Mutating an antibody Fv against a pyridoxamine 5'-phosphate oxidase family protein

The target is a pyridoxamine 5'-phosphate oxidase family protein from Puniceicoccales.

Target sequence: MSKLSEEVLTAVEKTIPMGVATADVQGRPNLVYVSLIKAIDSDTLVVGDCAFSKTKANLAENPVMSALVMNPDTKRAFQIKCRAEEVTEGERFESVAAWAQSLWPNVPLRAAYYLHVEEVFAGAERIA

Starting Fv, numbered sequentially along each chain: VH: QVQLQQPGSELVRPGASVKLSCKASGYYLAIDFMHWVKQRPGQGLEWIGNILLGDGKTNYNEKFKRKATLTVDTSSNTAYMELSSLTSEDSAVYFCTVIVGFYWGQGTSVTVSS VL: DVVMTQTPLSLPVSLGDQASISCRSSQSVVDLNGKTRLHWYLQKPGQSPKLLIYKVSNRESGVPDRFSGSGSGTDFTLKISRVEAEDLGVYFCSQTLQLPFTFGGGTKLEIK

The two are predicted to dock like this:
């Protein structure tokens, strides 16, 4: 039902900038830090694309993203595996754009990505 | 979809305070700003301020900065606006709205009567 | 503050007429993406405002295509090609580029 427990949600909130991984269809990985990322419910993250390059190319052909977070209270790390949905217009885009502008007022948002959580791991253990 | 639920009316005395609520449902709106808008009878719309539902950061119209206090309960997705030192000029309908007006509450009619 | 000036204040029409409402901003409301943060709302009696058009010309879902928005710079227009009874009410424009967000004074669309 809910993919992100309170412990994992805390880790998402406290892990900024957050390391995120994508890959092309040959499996070549790309790993970058992102700061415009937030959980919006127990199953969904959003990330703002202001300056993506290789990440954007990977997501266009292979719409998956993995994020690594750590809960600073429990010292537990989690991998959150997501399917990415690109949004460039409409109410969902306007929502992310207003949020991104509140944090970085001089950097235009090019796209929003809605990250639909599929799996969550604590080490080797699947916990959702 | 997002639904914004506001109480229908409040009757208050001059000099008192009132705390208006706006409950968002349908989604957790952690990245959305809740805006508050005032409309006096037969008058236009005035933007009071907003609050980020996820963390409580606020922006105020300077005109309302000493009149209104915006807060949020993130666990219930409920935004609040407290209006202080009420006068007849505060008698109005107060709306909450999100995402540049994609969603509006039904409005709370505040009547300040002596 | 960005001042939004609407004309006319009252617009009497017959059903089936074309209606045209003007909104002028005191300064540019173009964002960093080159999009103009100018929006239109309809408020029917006893109801909350409802979004019709956002960023000049984008119709909200469920808004009939007889509504269109246009404009550039500081001058903007909402047109209704054939007014129907359900279109009666007060129309507002707004800008959402600069704090405080501001609204036009409203245009009441009413039967002659």
């Amino acid at each position: 039902m809910s993919k992100l427990s309170e412990e994992v949600l805390t880790a998402v909130e406290k892990t900024i900038p957050m390391g995120v991984a994508t890959a092309d269809v040959q499996g070549r990985p790309n790993l970058v830090y992102v700061s415009l990322i937030k959980a919006i419910d127990s199953d969904t993250l959003v990330v703002g694309d202001c300056a993506f390059s290789k990440t954007k190319a990977n997501l266009a052909e292979n719409p998956v993203m993995s994020a690594l977070v750590m809960n600073p209270d429990t010292k537990r790390a989690f991998q959150i595996k997501c399917r990415a949905e690109e949004v460039t217009e409409g109410e969902r885009f306007e929502s992310v754009a207003a949020w991104a502008q509140s944090l970085w007022p001089n950097v235009p948002l090019r796209a929003a990505y809605y990250l639909h959580v599929e799996e969550v791991f604590a080490g080797a253990e699947r916990i959702a | 979809q997002v639904q914004l639920q506001q109480p229908g009316s409040e009757l208050v005395r001059p000099g008192a305070s009132v705390k208006l609520s706006c409950k968002a449902s349908g989604y957790y709106l952690a990245i959305d700003f809740m805006h508050w808008v005032k409309q006096r009878p037969g008058q236009g719309l005035e933007w009071i301020g907003n609050i980020l539902l996820g963390d409580g950061k606020t922006n105020y119209n300077e005109k309302f900065k000493r009149k209104a206090t915006l807060t949020v309960d993130t666990s219930s997705n409920t935004a609040y606006m407290e209006l202080s030192s009420l006068t007849s000029e505060d008698s109005a309908v107060y709306f909450c709205t999100v995402i540049v007006g994609f969603y509006w509450g039904q409005g709370t009619s505040v009547t300040v009567s002596s | 503050d960005v001042v939004m000036t609407q004309t006319p204040l009252s617009l009497p029409v017959s059903l089936g007429d074309q209606a045209s409402i003007s909104c002028r901003s005191s300064q540019s409301v173009v964002d960093l993406n080159g999009k103009t943060r100018l929006h239109w709302y309809l408020q029917k009696p006893g109801q909350s405002p409802k979004l019709l058009i956002y960023k000049v010309s984008n119709r909200e879902s469920g808004v009939p295509d007889r509504f269109s928005g246009s404009g550039s710079g500081t001058d903007f227009t909402l047109k209704i090609s054939r007014v129907e009874a359900e279109d009666l009410g007060v129309y507002f424009c707004s800008q959402t580029l600069q704090l405080p967000f501001t609204f036009g004074g409203g245009t009441k669309l009413e039967i002659k």

All structures and binding effects here are computed rather than measured, and may be mistaken.

The predicted affinity of the light-chain L32Y+R37Y+P100R variant, set against the starting design, comes out ahead. Light-chain Y32 rests on target N106, as the leucine did. Position 37 trades a hydrogen bond to target Q101 for a faint contact with E94, and position 100 has no steady contact either way. Heavy-chain F102 and light-chain Y54 also settle against target E94, so better packing there may contribute, though no single mutation can be credited. All three carry forward.

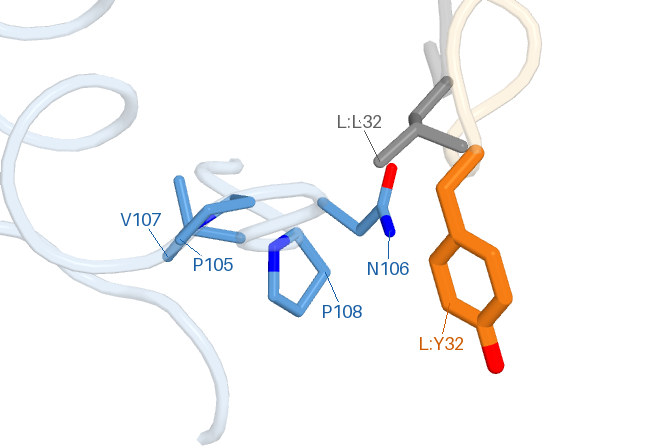
Light-chain L32Y near target N106 and P108, with the old side chain gray, the new one orange and target residues blue. Throughout, dashed lines are the polar contacts of just the one model drawn; the discussion ignores those that don't recur across predictions.

Per the model, light-chain D31W+Y32F+Y37N probably impairs recognition of the target severely relative to the best design so far. Beforehand, light-chain D31 has no steady contact, Y32 lies on target N106 and Y37 grazes target E94. The variant cannot be placed reliably on the target, so the cause is unclear, and it is dropped.

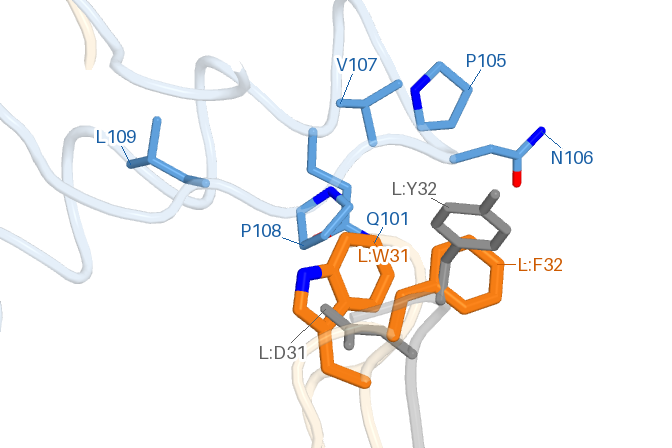
Light-chain D31W+Y32F near target Q101, N106 and P108.

With heavy-chain A30W and light-chain Y32Q+Y54Q, predicted affinity decreases sharply. Heavy-chain A30 only brushes target K38 and I40, but the light-chain tyrosines do more: Y32 meets target N106, while the framework residue Y54 lies against target E94 and hydrogen-bonds to the G90 backbone. Losing those rings or crowding in a tryptophan could be costly, but no dependable structure emerges to say which. The mutations are discarded.

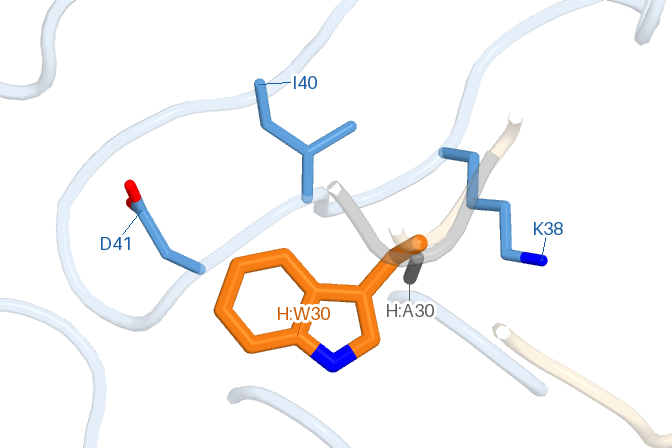
Heavy-chain A30W beside target K38, I40 and D41.

The computed affinity of heavy-chain I31P with light-chain L99Y comes out far behind the best design so far, which stays. Heavy-chain I31 nestles between target strand residues K38 and I40 and helix residues S95, V96 and W99. Light-chain L99 covers target A98, Q101 and S102. The new contacts are uncertain, but proline may distort its loop, and tyrosine may be too large for the leucine's place.

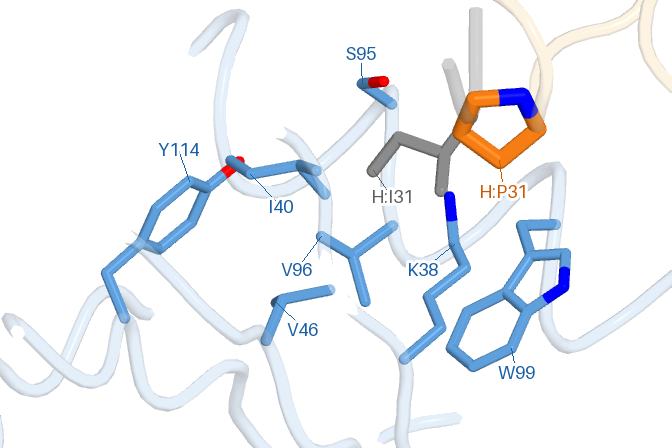
Heavy-chain I31P among target K38, I40, V96 and W99.

Light-chain Y37Q+Y54D probably impairs recognition greatly, according to the model, and is set aside. Both tyrosines sit by target E94, and without them no trustworthy binding arrangement is found. One plausible reading is that aspartate brings a negative charge toward that glutamate while aromatic packing is lost.

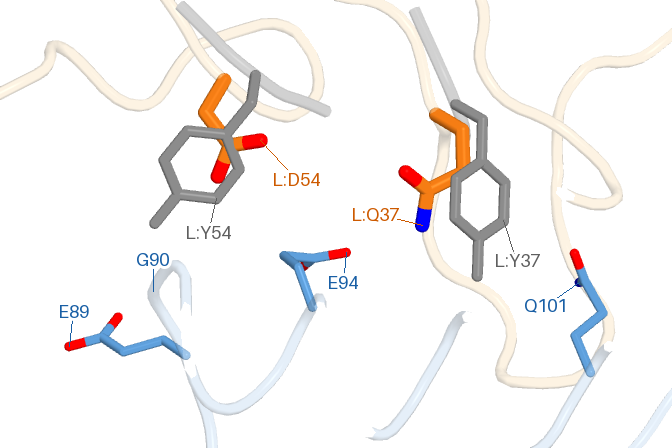
Light-chain Y37Q+Y54D, overlaid on the earlier design's pose, near target E89, G90 and E94.

The heavy-chain L29F+I99V+Y103R variant's predicted affinity falls steeply, and it is not kept. In the parent, heavy-chain L29 skims target I40, I99 presses on target E94 and S95, and Y103 hydrogen-bonds to target E91. Arginine might seem a natural partner for that glutamate, but the modelled complex is too uncertain to show any such pairing.

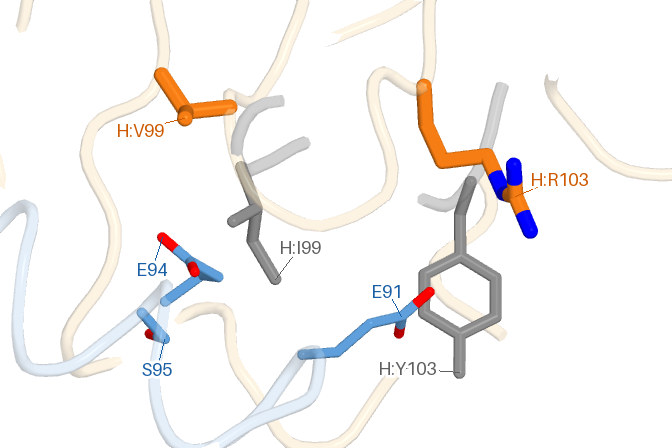
Heavy-chain I99V+Y103R beside target E91, E94 and S95.

The modelled affinity of light-chain D31N+T36N+Q98N, set against the best design so far, comes out ahead. Light-chain positions 31 and 36 make no steady contact before or after, and 98 still just reaches target Q101. Heavy-chain I99 regains contact with target E91, but the contacts at the mutated sites do not explain the gain. The three asparagines carry forward.

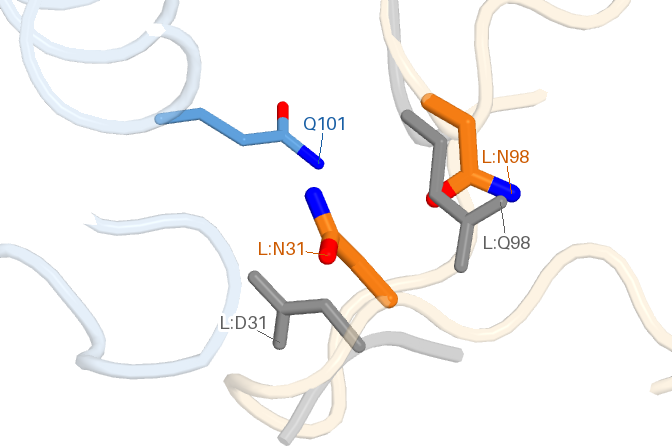
Light-chain D31N+Q98N with target Q101.

Per the model, heavy-chain D32E+I99T probably enhances recognition. The longer E32 preserves the hydrogen bond to target S95, and T99 stays against target E94 and S95 while giving up packing on E91. Elsewhere, heavy-chain Y28 reaches target R92 and light-chain Y37 gains a hydrogen bond to target E94. A small polar threonine may suit this acidic stretch of helix, though its effect is not isolated. Both mutations are kept.

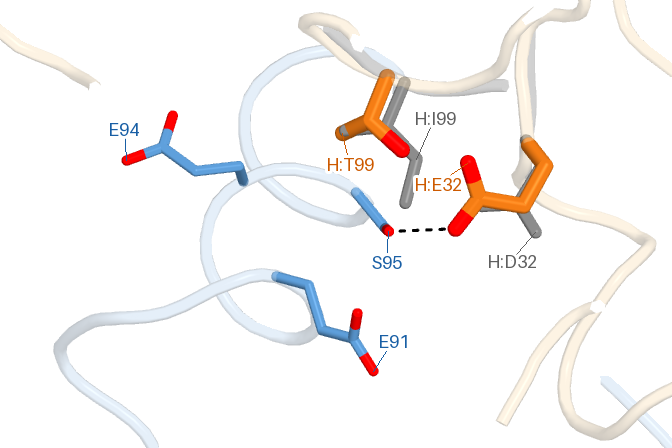
Heavy-chain D32E+I99T next to target E91, E94 and S95.

With heavy-chain I31E and light-chain N33Y+L99P, expected affinity decreases greatly, and the variant is dropped. Light-chain N33 had touched target P108 and hydrogen-bonded to the L109 backbone, while the other two residues had supplied nonpolar packing along the helix. No reliable structure results, but burying a charge near target I40, V96 and W99 is a plausible penalty.

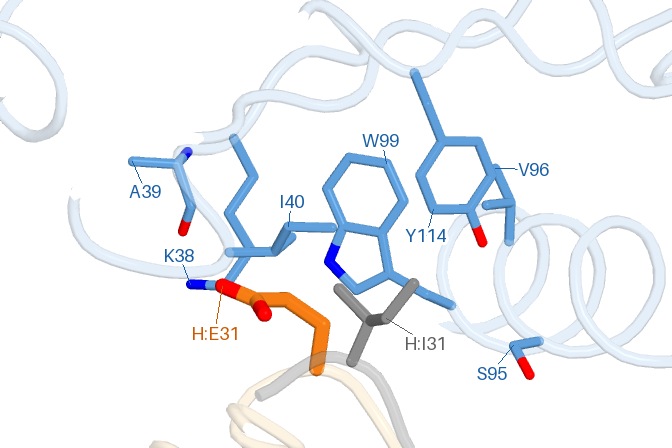
Heavy-chain I31E, overlaid on the earlier design's pose, among target K38, I40, V96 and W99.

The predicted affinity of heavy-chain I31W+E32Y with light-chain N33W comes out far behind the best design so far, which is retained. Large rings replace the well-packed isoleucine and the hydrogen-bond partners of target S95 and L109. They may not fit, although the variant's placement is too doubtful to confirm that.

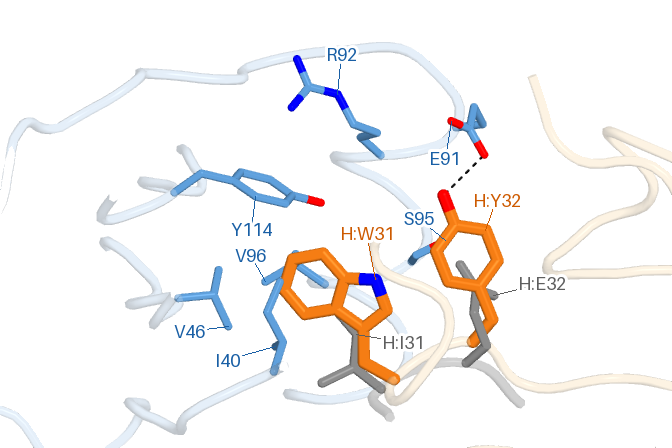
Heavy-chain I31W+E32Y near target I40, R92, S95 and V96.

Heavy-chain E32M with light-chain Y32G probably improves recognition, in the model's estimate. Methionine gives up the hydrogen bond to target S95 and lies against E91, perhaps helping by removing a negative charge near that glutamate. Glycine leaves only glancing contact with the target loop from N106 to P108. Meanwhile heavy-chain F102 gains packing against target G90, and light-chain Y37 against target E94. Both mutations carry forward.

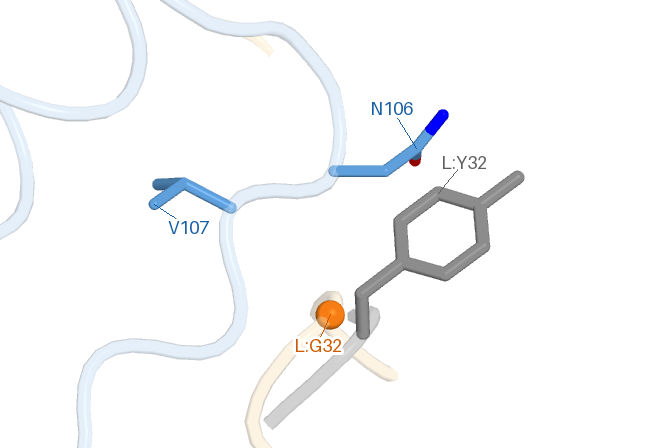
Light-chain Y32G beside target N106 and V107.

For heavy-chain Y28I with light-chain G32W, computed affinity decreases sharply. Heavy-chain Y28 spans target I40, T44, R92 and Y114, whereas isoleucine scarcely reaches I40. Heavy-chain M32 also loses target E91. The tryptophan does add packing across target N106, V107 and P108, but this apparently cannot offset the losses, and neither mutation is kept.

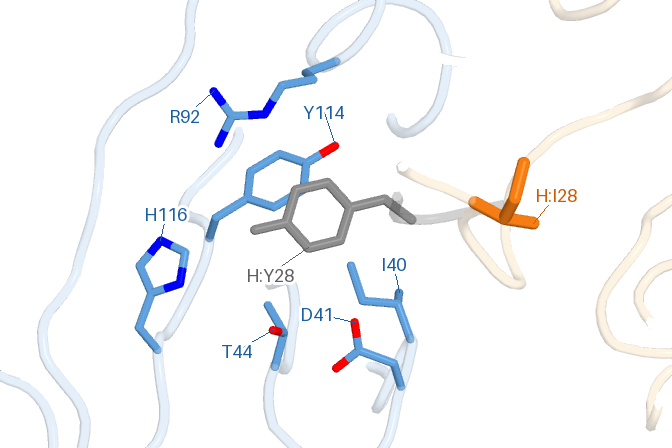
Heavy-chain Y28I with target I40, T44, R92 and Y114.

The modelled affinity of heavy-chain I31T+T99L with light-chain Y54K comes out far behind the best design so far, and the variant is discarded. It makes heavy-chain 31 smaller and more polar, and removes the hydroxyls that link heavy-chain T99 to target E91 and light-chain Y54 to the target G90 backbone. Any of these could matter, and there is no credible complex to inspect.

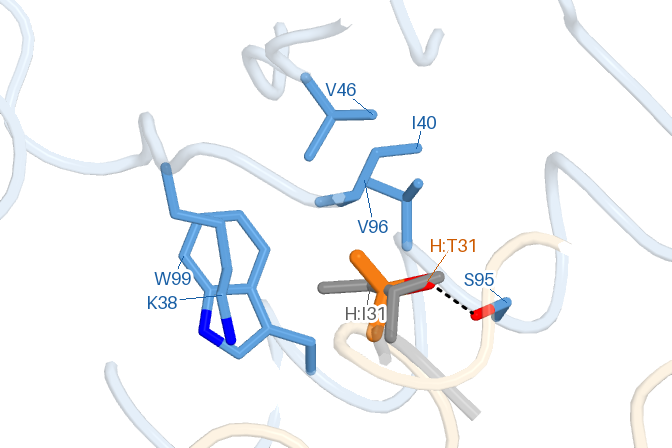
Heavy-chain I31T among target K38, I40, V96 and W99.

Per the model, light-chain G32E+N33V+Y37L probably impairs recognition, though less drastically. Light-chain E32 lies along target N106 to P108, and V33 keeps the contact with P108. Leucine at 37, however, loses both the hydrogen bond and the packing with target E94, and heavy-chain M32 parts from target E91. Again, added loop contact seems not to repay losses on the helix. The best design so far stands.

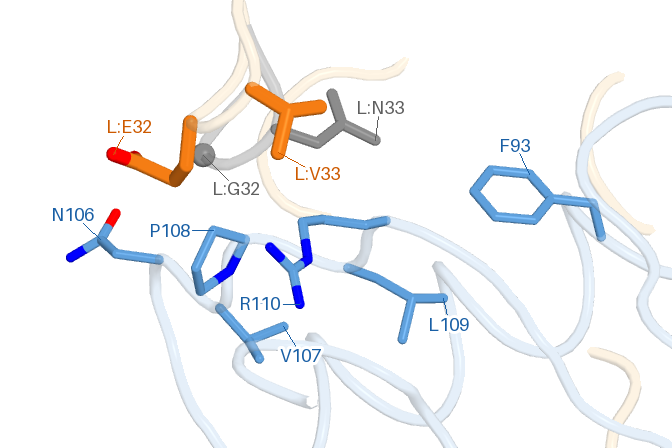
Light-chain G32E+N33V along target N106, V107, P108 and L109.

With heavy-chain F33G+T99S and light-chain L99V, predicted affinity drops steeply. Glycine removes the ring that covered target A98 and S102, and valine also loses A98. Serine hydrogen-bonds to the target E94 backbone but lacks threonine's packing and its bond to E91. Shrinking all three side chains likely leaves the helix poorly covered, and the variant is rejected.

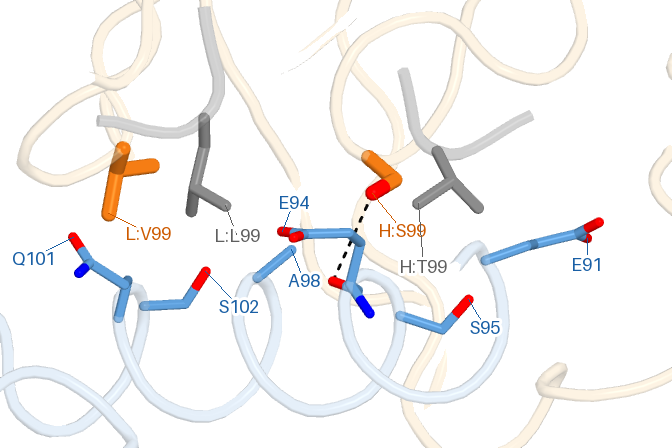
Heavy-chain T99S and light-chain L99V with target E91, E94, A98 and S102.

The predicted affinity of heavy-chain L52I with light-chain Y37K+L99Q comes out far behind the best design so far. Heavy-chain 52 loses its slight touch on target W99. Light-chain K37 bonds to target Q101 instead of E94, despite its complementary charge, and Q99 only skims the surface that leucine covered. A looser fit along the helix is a likely cause, and these mutations are left out.

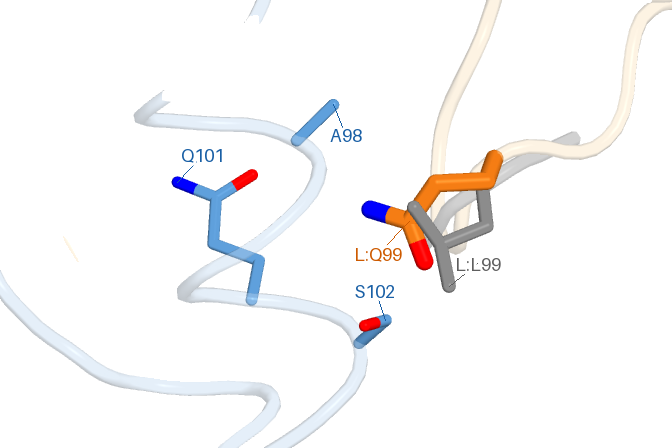
Light-chain L99Q beside target A98, Q101 and S102.

The best design overall carries heavy-chain D32M+I99T and light-chain D31N+L32G+T36N+R37Y+Q98N+P100R. It is predicted to bind far better than the start, with a confidently modelled interface.

Final sequence: VH: QVQLQQPGSELVRPGASVKLSCKASGYYLAIMFMHWVKQRPGQGLEWIGNILLGDGKTNYNEKFKRKATLTVDTSSNTAYMELSSLTSEDSAVYFCTVTVGFYWGQGTSVTVSS VL: DVVMTQTPLSLPVSLGDQASISCRSSQSVVNGNGKNYLHWYLQKPGQSPKLLIYKVSNRESGVPDRFSGSGSGTDFTLKISRVEAEDLGVYFCSQTLNLRFTFGGGTKLEIK

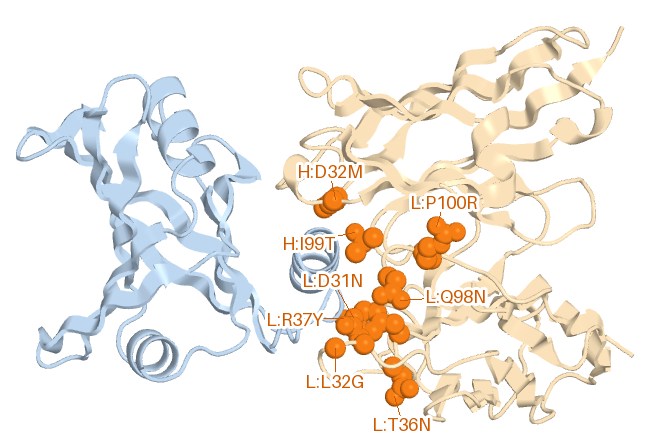
The final complex, with the target pale blue, the binder pale orange and side chains that differ from the start as orange spheres.

The predictions favor a binder that covers the target helix from E91 to S102 and the neighboring strand around I40. Nonpolar packing comes from an isoleucine at heavy-chain 31, aromatic rings at heavy-chain 28, 33 and 102, and a leucine at light-chain 99. Around target G90, E91 and E94, they favor side chains that both pack and hydrogen-bond, namely heavy-chain T99 and light-chain Y37 and Y54. These are joined by an uncharged methionine at heavy-chain 32 and a salt bridge from light-chain K55 to target E94. Light-chain N33 rests on target P108, while light-chain 32 can be as small as glycine.

The predictions disfavor variants that replace heavy-chain I31 or light-chain Y37, Y54 or L99, remove the rings at heavy-chain 28 or 33, or gain loop contact at the helix's expense. Because every variant combines mutations, these preferences are inferred from groups of changes and remain uncertain for any one position.